The target is an ANTAR domain-containing protein from Streptomyces, or possibly one domain of it: MSVSTCPAVGTPDSSPLPLSRIAAAPLPELLASVNGKVVDGPDLPGVGGGMIERAGRVVFAMRPQQPAEERDLLVRQLLAHREGYSRDEVQAAFAAL

The starting binder is an antibody Fv, with residues numbered sequentially along each chain: VH: QVQLQESGPGLVKPSETLSLTCTVSGFLVSSAALHWVRQAPGKGLEWLGVIDQGGETIYNTPFTSRLTISVDTSKNQFSLKLSSVTAADTAVYYCARNIFSYLAHWGQGTLVTVSS VL: EIVLTQSPDFQSVTPKEKVTITCRASQSIENQLHWYQQKPDQSPKLLIKHATTLDSGIPSRFSGSGSGTDFTLTINSLEAEDAATYYCQQAYSWPWTFGQGTKLEIK

Backbone model:
Amino acid sequence: MSVSTCPAVGTPDSSPLPLSRIAAAPLPELLASVNGKVVDGPDLPGVGGGMIERAGRVVFAMRPQQPAEERDLLVRQLLAHREGYSRDEVQAAFAAL
Amino acid sequence: QVQLQESGPGLVKPSETLSLTCTVSGFLVSSAALHWVRQAPGKGLEWLGVIDQGGETIYNTPFTSRLTISVDTSKNQFSLKLSSVTAADTAVYYCARNIFSYLAHWGQGTLVTVSS
Amino acid sequence: EIVLTQSPDFQSVTPKEKVTITCRASQSIENQLHWYQQKPDQSPKLLIKHATTLDSGIPSRFSGSGSGTDFTLTINSLEAEDAATYYCQQAYSWPWTFGQGTKLEIK
Repeated sequence: MSVSTCPAVGTPDSSPLPLSRIAAAPLPELLASVNGKVVDGPDLPGVGGGMIERAGRVVFAMRPQQPAEERDLLVRQLLAHREGYSRDEVQAAFAAL
Repeated sequence: QVQLQESGPGLVKPSETLSLTCTVSGFLVSSAALHWVRQAPGKGLEWLGVIDQGGETIYNTPFTSRLTISVDTSKNQFSLKLSSVTAADTAVYYCARNIFSYLAHWGQGTLVTVSS
Repeated sequence: EIVLTQSPDFQSVTPKEKVTITCRASQSIENQLHWYQQKPDQSPKLLIKHATTLDSGIPSRFSGSGSGTDFTLTINSLEAEDAATYYCQQAYSWPWTFGQGTKLEIK
């Protein structure tokens, strides 16, 4: 499943998450802020996971039995993409990981 | 390699401000979330607070009125100030850096004694 | 604030025996629980991350288990160098908190 299109930047209903918070905050707090849920998705070669937005909930369908650190990083990267940050911005923000 | 090192006065008088600096190498302070943790003699670890890459701080509840954590990017340092100290603030103070959600890198710690 | 309660506070243990230390959280923290070892006069050292995963270089005699509210650190055959204080830490939400510590001594 590919990453969904990001919401319009600056919409009144969904204040953008700062990239620094996406990089640093506890993942459960980040998930709660977007009404997010992580589930096991299909085990596809070369695919770590994807994001689906439905009915006001964000679902992260991640590769089964994925290492916790790999899953944490990918969920944060998907959140950053959802917020409209560029690939270069995301790479810089997560360089320490 | 990642290193963190605490520095500052080892003795502080009651009611004054405790001020410590953490000098880091192997990464830029602007690229990581940075923590202070302390340990009173013979006691357990107490998390004090964090400053994130964007400069936002979260302080543990008992310290919200007394604690300031700040960053000096030009010196690659971050600092702690704790105002109005008492003997209860005597502790070894550690700076630390997280990877994901765990504190992977710690300084050696520096003892600060609050005494008249 | 999430409170972590460790048990026991102190344990004196014969080498080669199995040691079990527990950490109980005041609410579910999923797998967001880490274990640290602190030897006398040293900084804490990460042992186990995300409840069950050994950090690089940690001997296989250490293991972690649990999720939700109840967590266990096990040392399957205690060595003399394992004399230390052990702390659990939750990273589920700010503020992060530590358990009060469990001190292990060698008989």

The site has two main patches. At one, light-chain Gln32, Tyr92, Ser93 and Trp94 gather around target Pro26, Pro28 and Glu29, where a loop enters a helix. At the other, heavy-chain Phe100 and Tyr102 and light-chain Lys49 and His50 meet a target helix bearing Ala68, Glu69, Asp72 and Leu73. Heavy-chain Arg97 adds a hydrogen bond to the backbone of target Ala96. All structures and outcomes here are computed, and none has been tested experimentally. Each mutant is made from and compared with the reference, the best design so far.

Heavy-chain S31K is predicted to render the binder far less potent. Ser31, in CDR-H1, only grazes target Ala96, and with lysine there the complex cannot be modelled reliably. A long, charged side chain may be hard to accommodate, although so faint an original contact explains little.

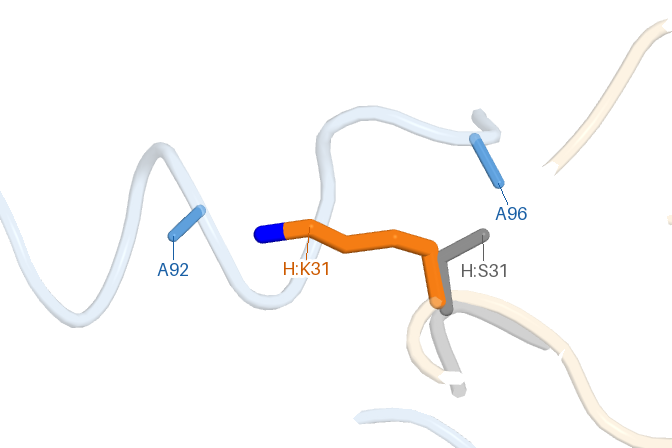
Heavy-chain S31K is overlaid on the reference pose near target Ala92 and Ala96, with the old side chain gray, the new one orange and target residues blue. Dashes in these pictures mark polar contacts in a single prediction; only those that persist from model to model count as bonds in the text.

Light-chain W94I is expected to weaken binding greatly. Trp94, in CDR-L3, lies against target Pro26 and Glu29 and makes a backbone hydrogen bond to the latter. The mutant has no dependable binding pose. Isoleucine is still hydrophobic, which suggests that the broad indole face, a natural partner for a proline ring, is what matters.

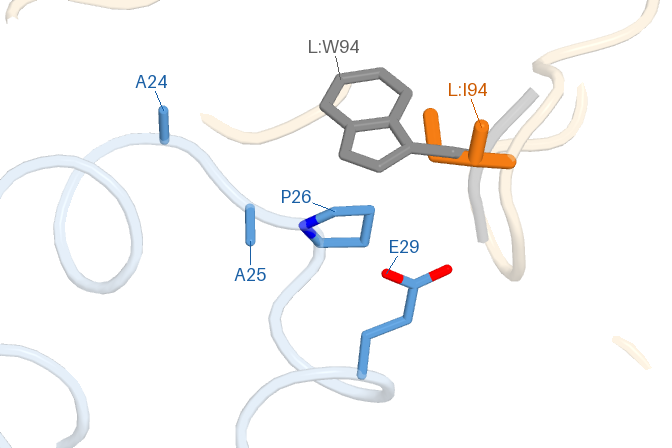
Light-chain W94I is overlaid on the reference pose beside target Ala24, Ala25, Pro26 and Glu29.

Light-chain W94T on the target: probable large impairment. Threonine is small, branched and polar, and again the binder cannot be placed with confidence. Its backbone could in principle still bond to target Glu29, so the likelier cause is lost side-chain cover over that residue and Pro26.

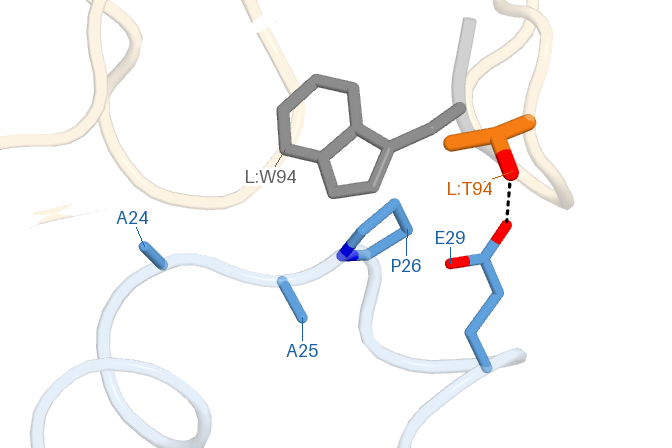
Light-chain W94T is shown with target Ala24, Ala25, Pro26 and Glu29.

Heavy-chain Q53L renders the binder much less potent in the prediction. Gln53, in CDR-H2, brushes target Ser20, Ala23, Ala24 and Ala93, whereas the leucine mutant yields no trustworthy complex. Leucine has similar bulk but no amide, and may be a poor neighbour for the target's hydroxyl and backbone groups.

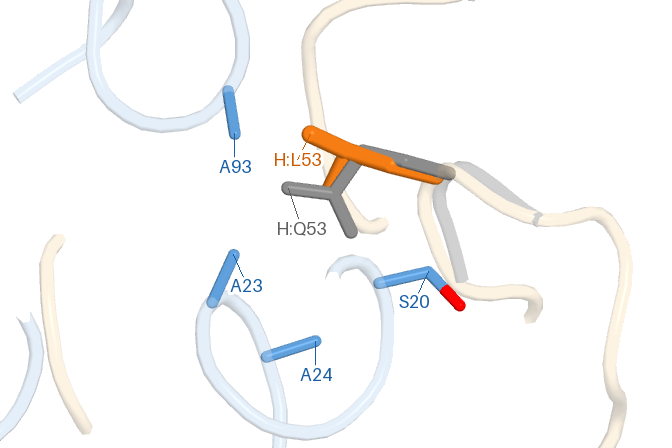
Heavy-chain Q53L is overlaid on the reference pose among target Ser20, Ala23, Ala24 and Ala93.

Heavy-chain F100Y is expected to weaken binding sharply. Phe100, in CDR-H3, rests on Glu69, Asp72 and Leu73 of the target helix. Tyrosine adds only a hydroxyl, yet the pose becomes uncertain. The ring perhaps occupies a space with no room for that oxygen, or no partner to repay its removal from water.

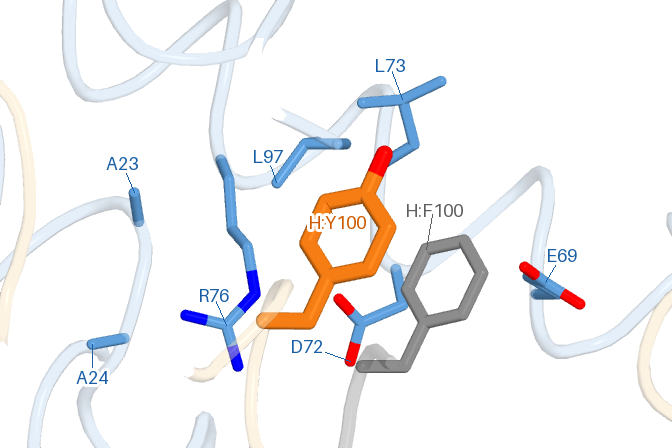
Heavy-chain F100Y is shown with target Ala23, Ala24, Glu69, Asp72, Leu73, Arg76 and Leu97.

Heavy-chain G54Y on the target: probable severe impairment. Gly54, in CDR-H2, passes just within reach of target Ser20, and the mutant finds no convincing position on the target. A bulky ring may crowd this edge of the site, or the loop may need a backbone shape that glycine adopts most easily.

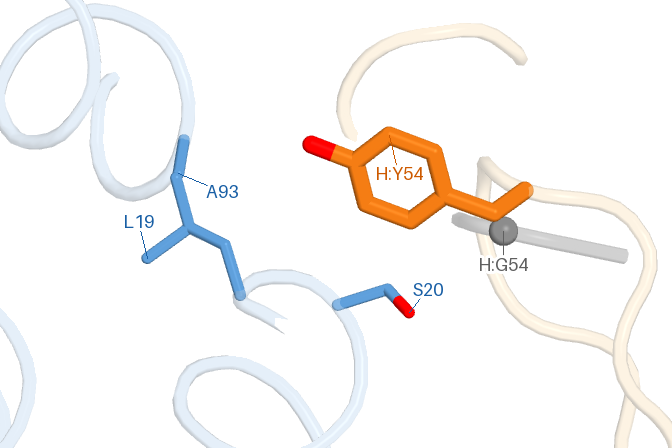
Heavy-chain G54Y is overlaid on the reference pose near target Leu19, Ser20 and Ala93.

Light-chain Q32Y is predicted to render the binder more potent. Gln32, in CDR-L1, contacts target Pro28; tyrosine keeps that contact and also reaches Leu27. A flat aromatic ring plausibly suits these nonpolar residues at the start of the helix better than a flexible amide does. This mutant becomes the reference.

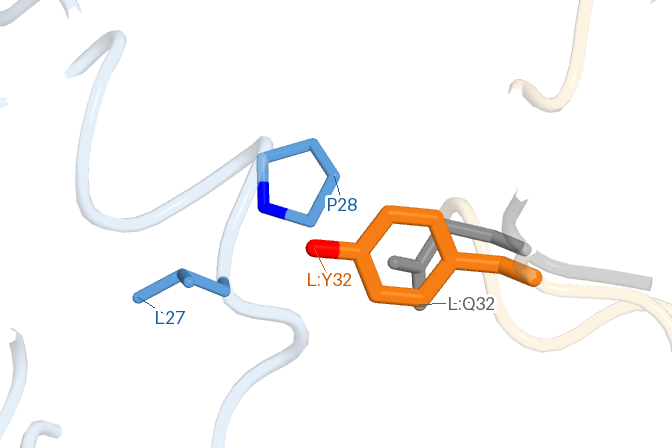
Light-chain Q32Y is shown with target Leu27 and Pro28.

Light-chain Y32W+W94Q is expected to weaken binding greatly. The modelled binder moves to a different pose. Residue 32 leaves target Leu27 and Pro28 for Gly41 and Pro42, while residue 94 leaves Pro26 and Glu29 to lie against Asp43 and hydrogen-bond to it. Neither swap is isolated, although the earlier replacements of Trp94 make its loss a reasonable suspect.

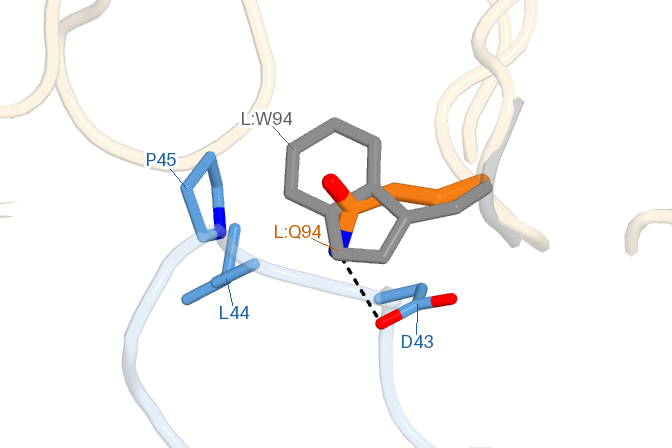
Light-chain W94Q is shown with target Asp43, Leu44 and Pro45, with the reference binder overlaid on the mutant's pose.

Light-chain S93K on the target: probable impairment. Serine and lysine both lie against target Glu29 from this CDR-L3 position. Opposite charges might seem a good match, but no salt bridge appears in the model. Lysine may therefore pay for confining a long side chain without gaining an interaction in return.

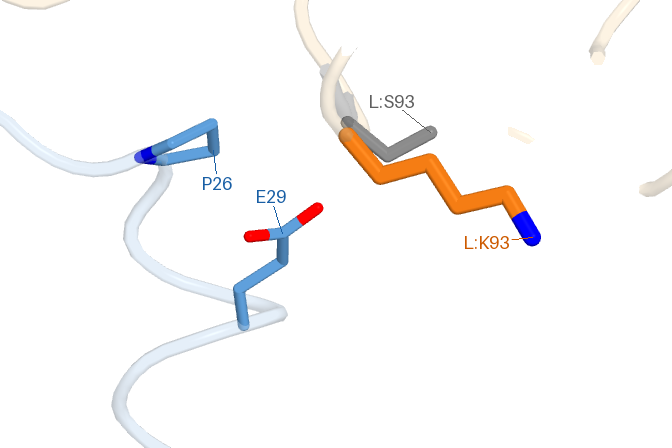
Light-chain S93K is shown with target Pro26 and Glu29.

Light-chain Y32T renders the binder far less potent, as computed. The swap removes the ring that covers target Leu27 and Pro28, and no reliable pose remains. Threonine is probably too short to span the gap between CDR-L1 and that surface.

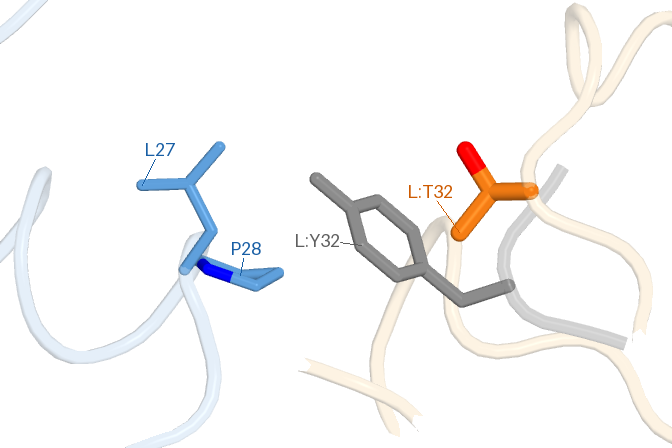
Light-chain Y32T is shown with target Leu27 and Pro28.

Heavy-chain Q53L, now in the presence of light-chain Tyr32, is expected to weaken binding greatly. This time a pose emerges, in which leucine settles against target Ser20 and gives up glutamine's light contacts with Ala23, Ala24 and Ala93. The same result in two backgrounds supports the inference that this position prefers a polar amide to a hydrocarbon tip.

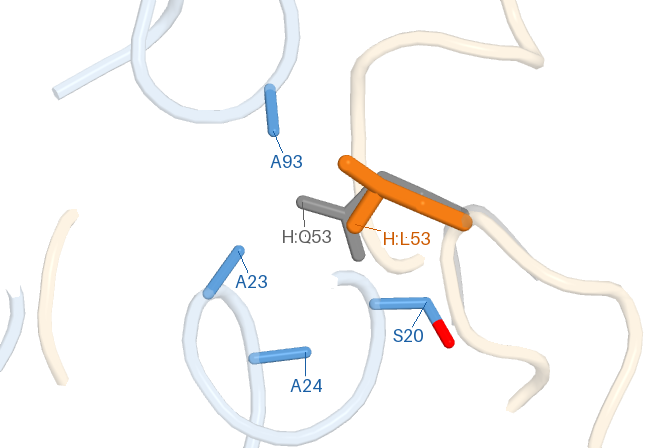
Heavy-chain Q53L is shown with target Ser20, Ala23, Ala24 and Ala93.

Heavy-chain N98Q on the target: probable large improvement. Asn98, in CDR-H3, has no persistent contact with the target. Glutamine carries the same amide one methylene farther out and hydrogen-bonds to the backbone of target Ala24.

Other heavy-chain contacts change too. Asp52 gains a hydrogen bond to target Ser20, Glu56 a salt bridge with Arg21, and Phe100 a contact with Leu97, while Arg97 loses its bond to the backbone of target Ala96. The added reach seems to help seat CDR-H2 against the target. This mutant becomes the reference.

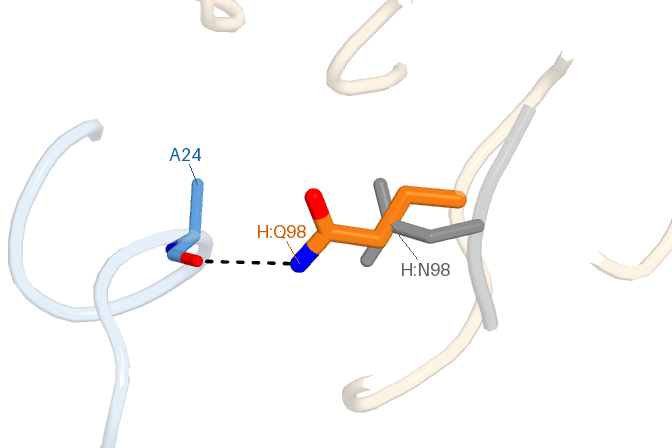
Heavy-chain N98Q is shown with target Ala24.

Heavy-chain I58V + light-chain A91G is predicted to render the binder more potent. Heavy-chain residue 58 makes no lasting target contact in either form, and light-chain residue 91 only skims target Pro26 before and after. Elsewhere, heavy-chain Phe100 picks up target Leu73, a contact also seen in the starting binder. Light-chain His50 gains a hydrogen bond to target Glu69, and light-chain Trp94 loses a contact with target Ala25. Trimming the side chains may let the loops settle differently, but neither swap can be credited alone. Both pass into the reference.

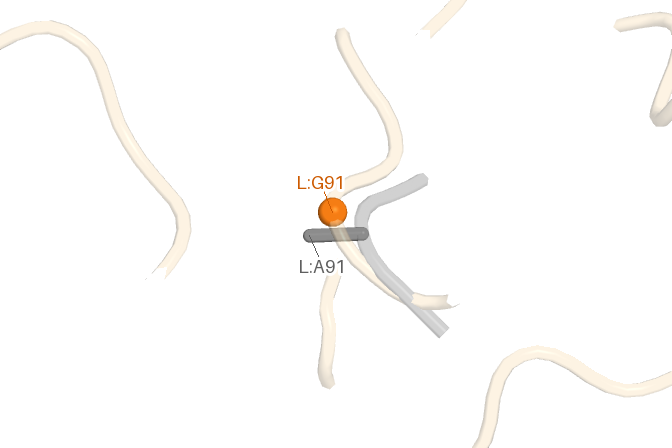
Light-chain A91G is shown, with no target residue near enough to be drawn.

Light-chain Y32K is expected to weaken binding severely. In the current reference Tyr32 rests on target Pro28, and with lysine the binder's placement becomes uncertain. Lysine has the length that threonine lacks, so reach alone appears insufficient; a flat, uncharged face is probably the better partner for the proline.

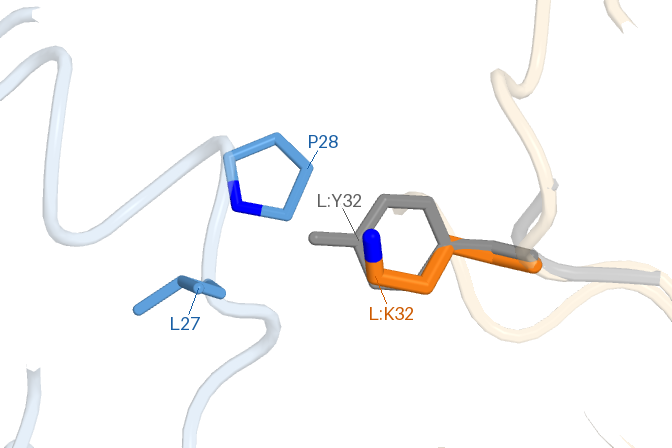
Light-chain Y32K is overlaid on the reference pose beside target Leu27 and Pro28.

Heavy-chain A32I+Q98W on the target: probable large impairment. Ile32, in CDR-H1, loses alanine's faint contact with target Ala96. Trp98 lies against target Ala24 and Ala25 but lacks glutamine's hydrogen bond to the backbone. Heavy-chain Gly54 gains a backbone hydrogen bond to target Ser20, and Arg97 recovers its bond to target Ala96, but the Asp52, Glu56 and Phe100 interactions that arrived with N98Q all disappear. That reversal suggests that bulk cannot replace a well-placed amide, although A32I may share the blame.

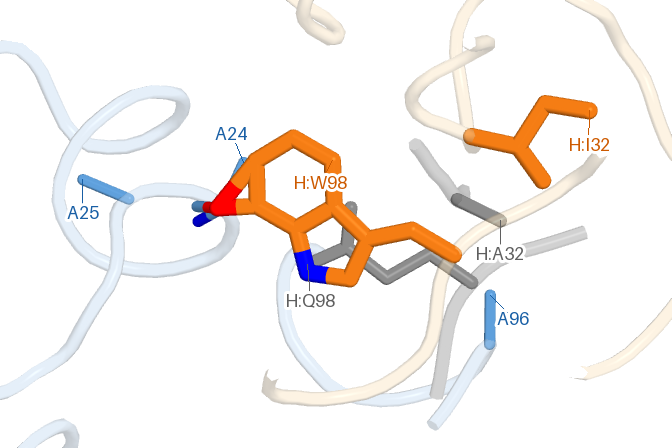
Heavy-chain A32I+Q98W is shown with target Ala24, Ala25 and Ala96.

Light-chain W94G renders the binder far less potent in the prediction. Glycine keeps the backbone hydrogen bond to target Glu29 but has no side chain to lay over it or Pro26, which points to the indole as the important part. The effect reaches the heavy chain, where Asp52 parts from target Ser20 and Glu56 loses its salt bridge with target Arg21. Trp94 may thus help to orient the whole binder.

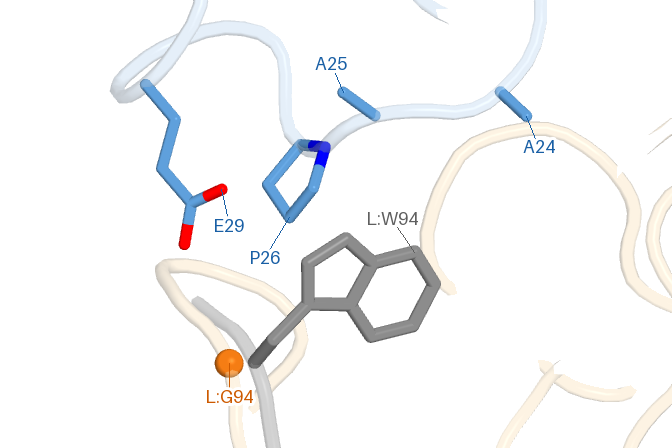
Light-chain W94G is shown with target Ala24, Ala25, Pro26 and Glu29.

The best design of the series carries heavy-chain I58V+N98Q and light-chain Q32Y+A91G. Its interface is modelled with confidence, and it is predicted to bind far better than the starting binder.

Its sequence is: VH: QVQLQESGPGLVKPSETLSLTCTVSGFLVSSAALHWVRQAPGKGLEWLGVIDQGGETVYNTPFTSRLTISVDTSKNQFSLKLSSVTAADTAVYYCARQIFSYLAHWGQGTLVTVSS VL: EIVLTQSPDFQSVTPKEKVTITCRASQSIENYLHWYQQKPDQSPKLLIKHATTLDSGIPSRFSGSGSGTDFTLTINSLEAEDAATYYCQQGYSWPWTFGQGTKLEIK

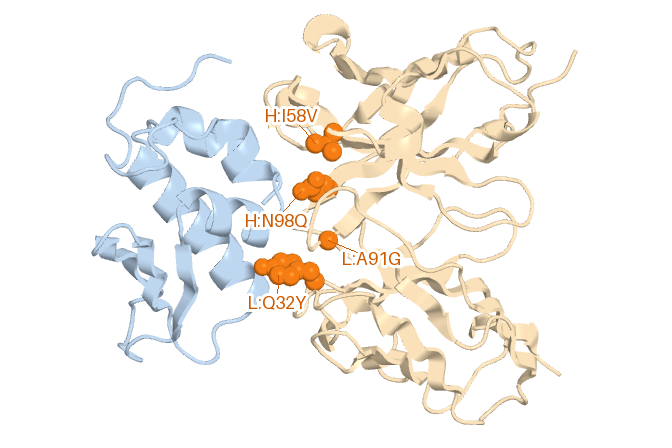
The whole final complex is shown with the target pale blue, the binder pale orange and the side chains that differ from the start as orange spheres.

Against this target, the predictions favor aromatic faces over the two prolines: light-chain Trp94 on target Pro26 and Glu29, and light-chain Tyr32 and Tyr92 on target Pro28. At the acidic helix they favor a plain phenyl ring at heavy-chain position 100, lying against target Glu69, Asp72 and Leu73 and reaching Leu97. Target Glu69 also takes hydrogen bonds from heavy-chain Tyr102 and light-chain His50 and a salt bridge from light-chain Lys49, though no mutant tests these partners or Tyr92.

Around target Ser20 to Ala24, the predictions favor polar heavy-chain side chains of suitable length. Gln98 bonds to the backbone of target Ala24, Asp52 to Ser20, and Glu56 pairs with Arg21. In the final model, heavy-chain Gln53 also bonds to the backbone of target Ala93, which a leucine side chain cannot do. The smaller heavy-chain Val58 and light-chain Gly91 are favored as a pair.

The swaps to avoid, by these predictions, are those that remove the ring from light-chain position 32 or 94, add a hydroxyl to heavy-chain Phe100, or exchange heavy-chain Gln53 for leucine. Small residues at the margins are also best left small: lysine at heavy-chain position 31 or light-chain position 93 and tyrosine at heavy-chain position 54 are all expected to weaken binding.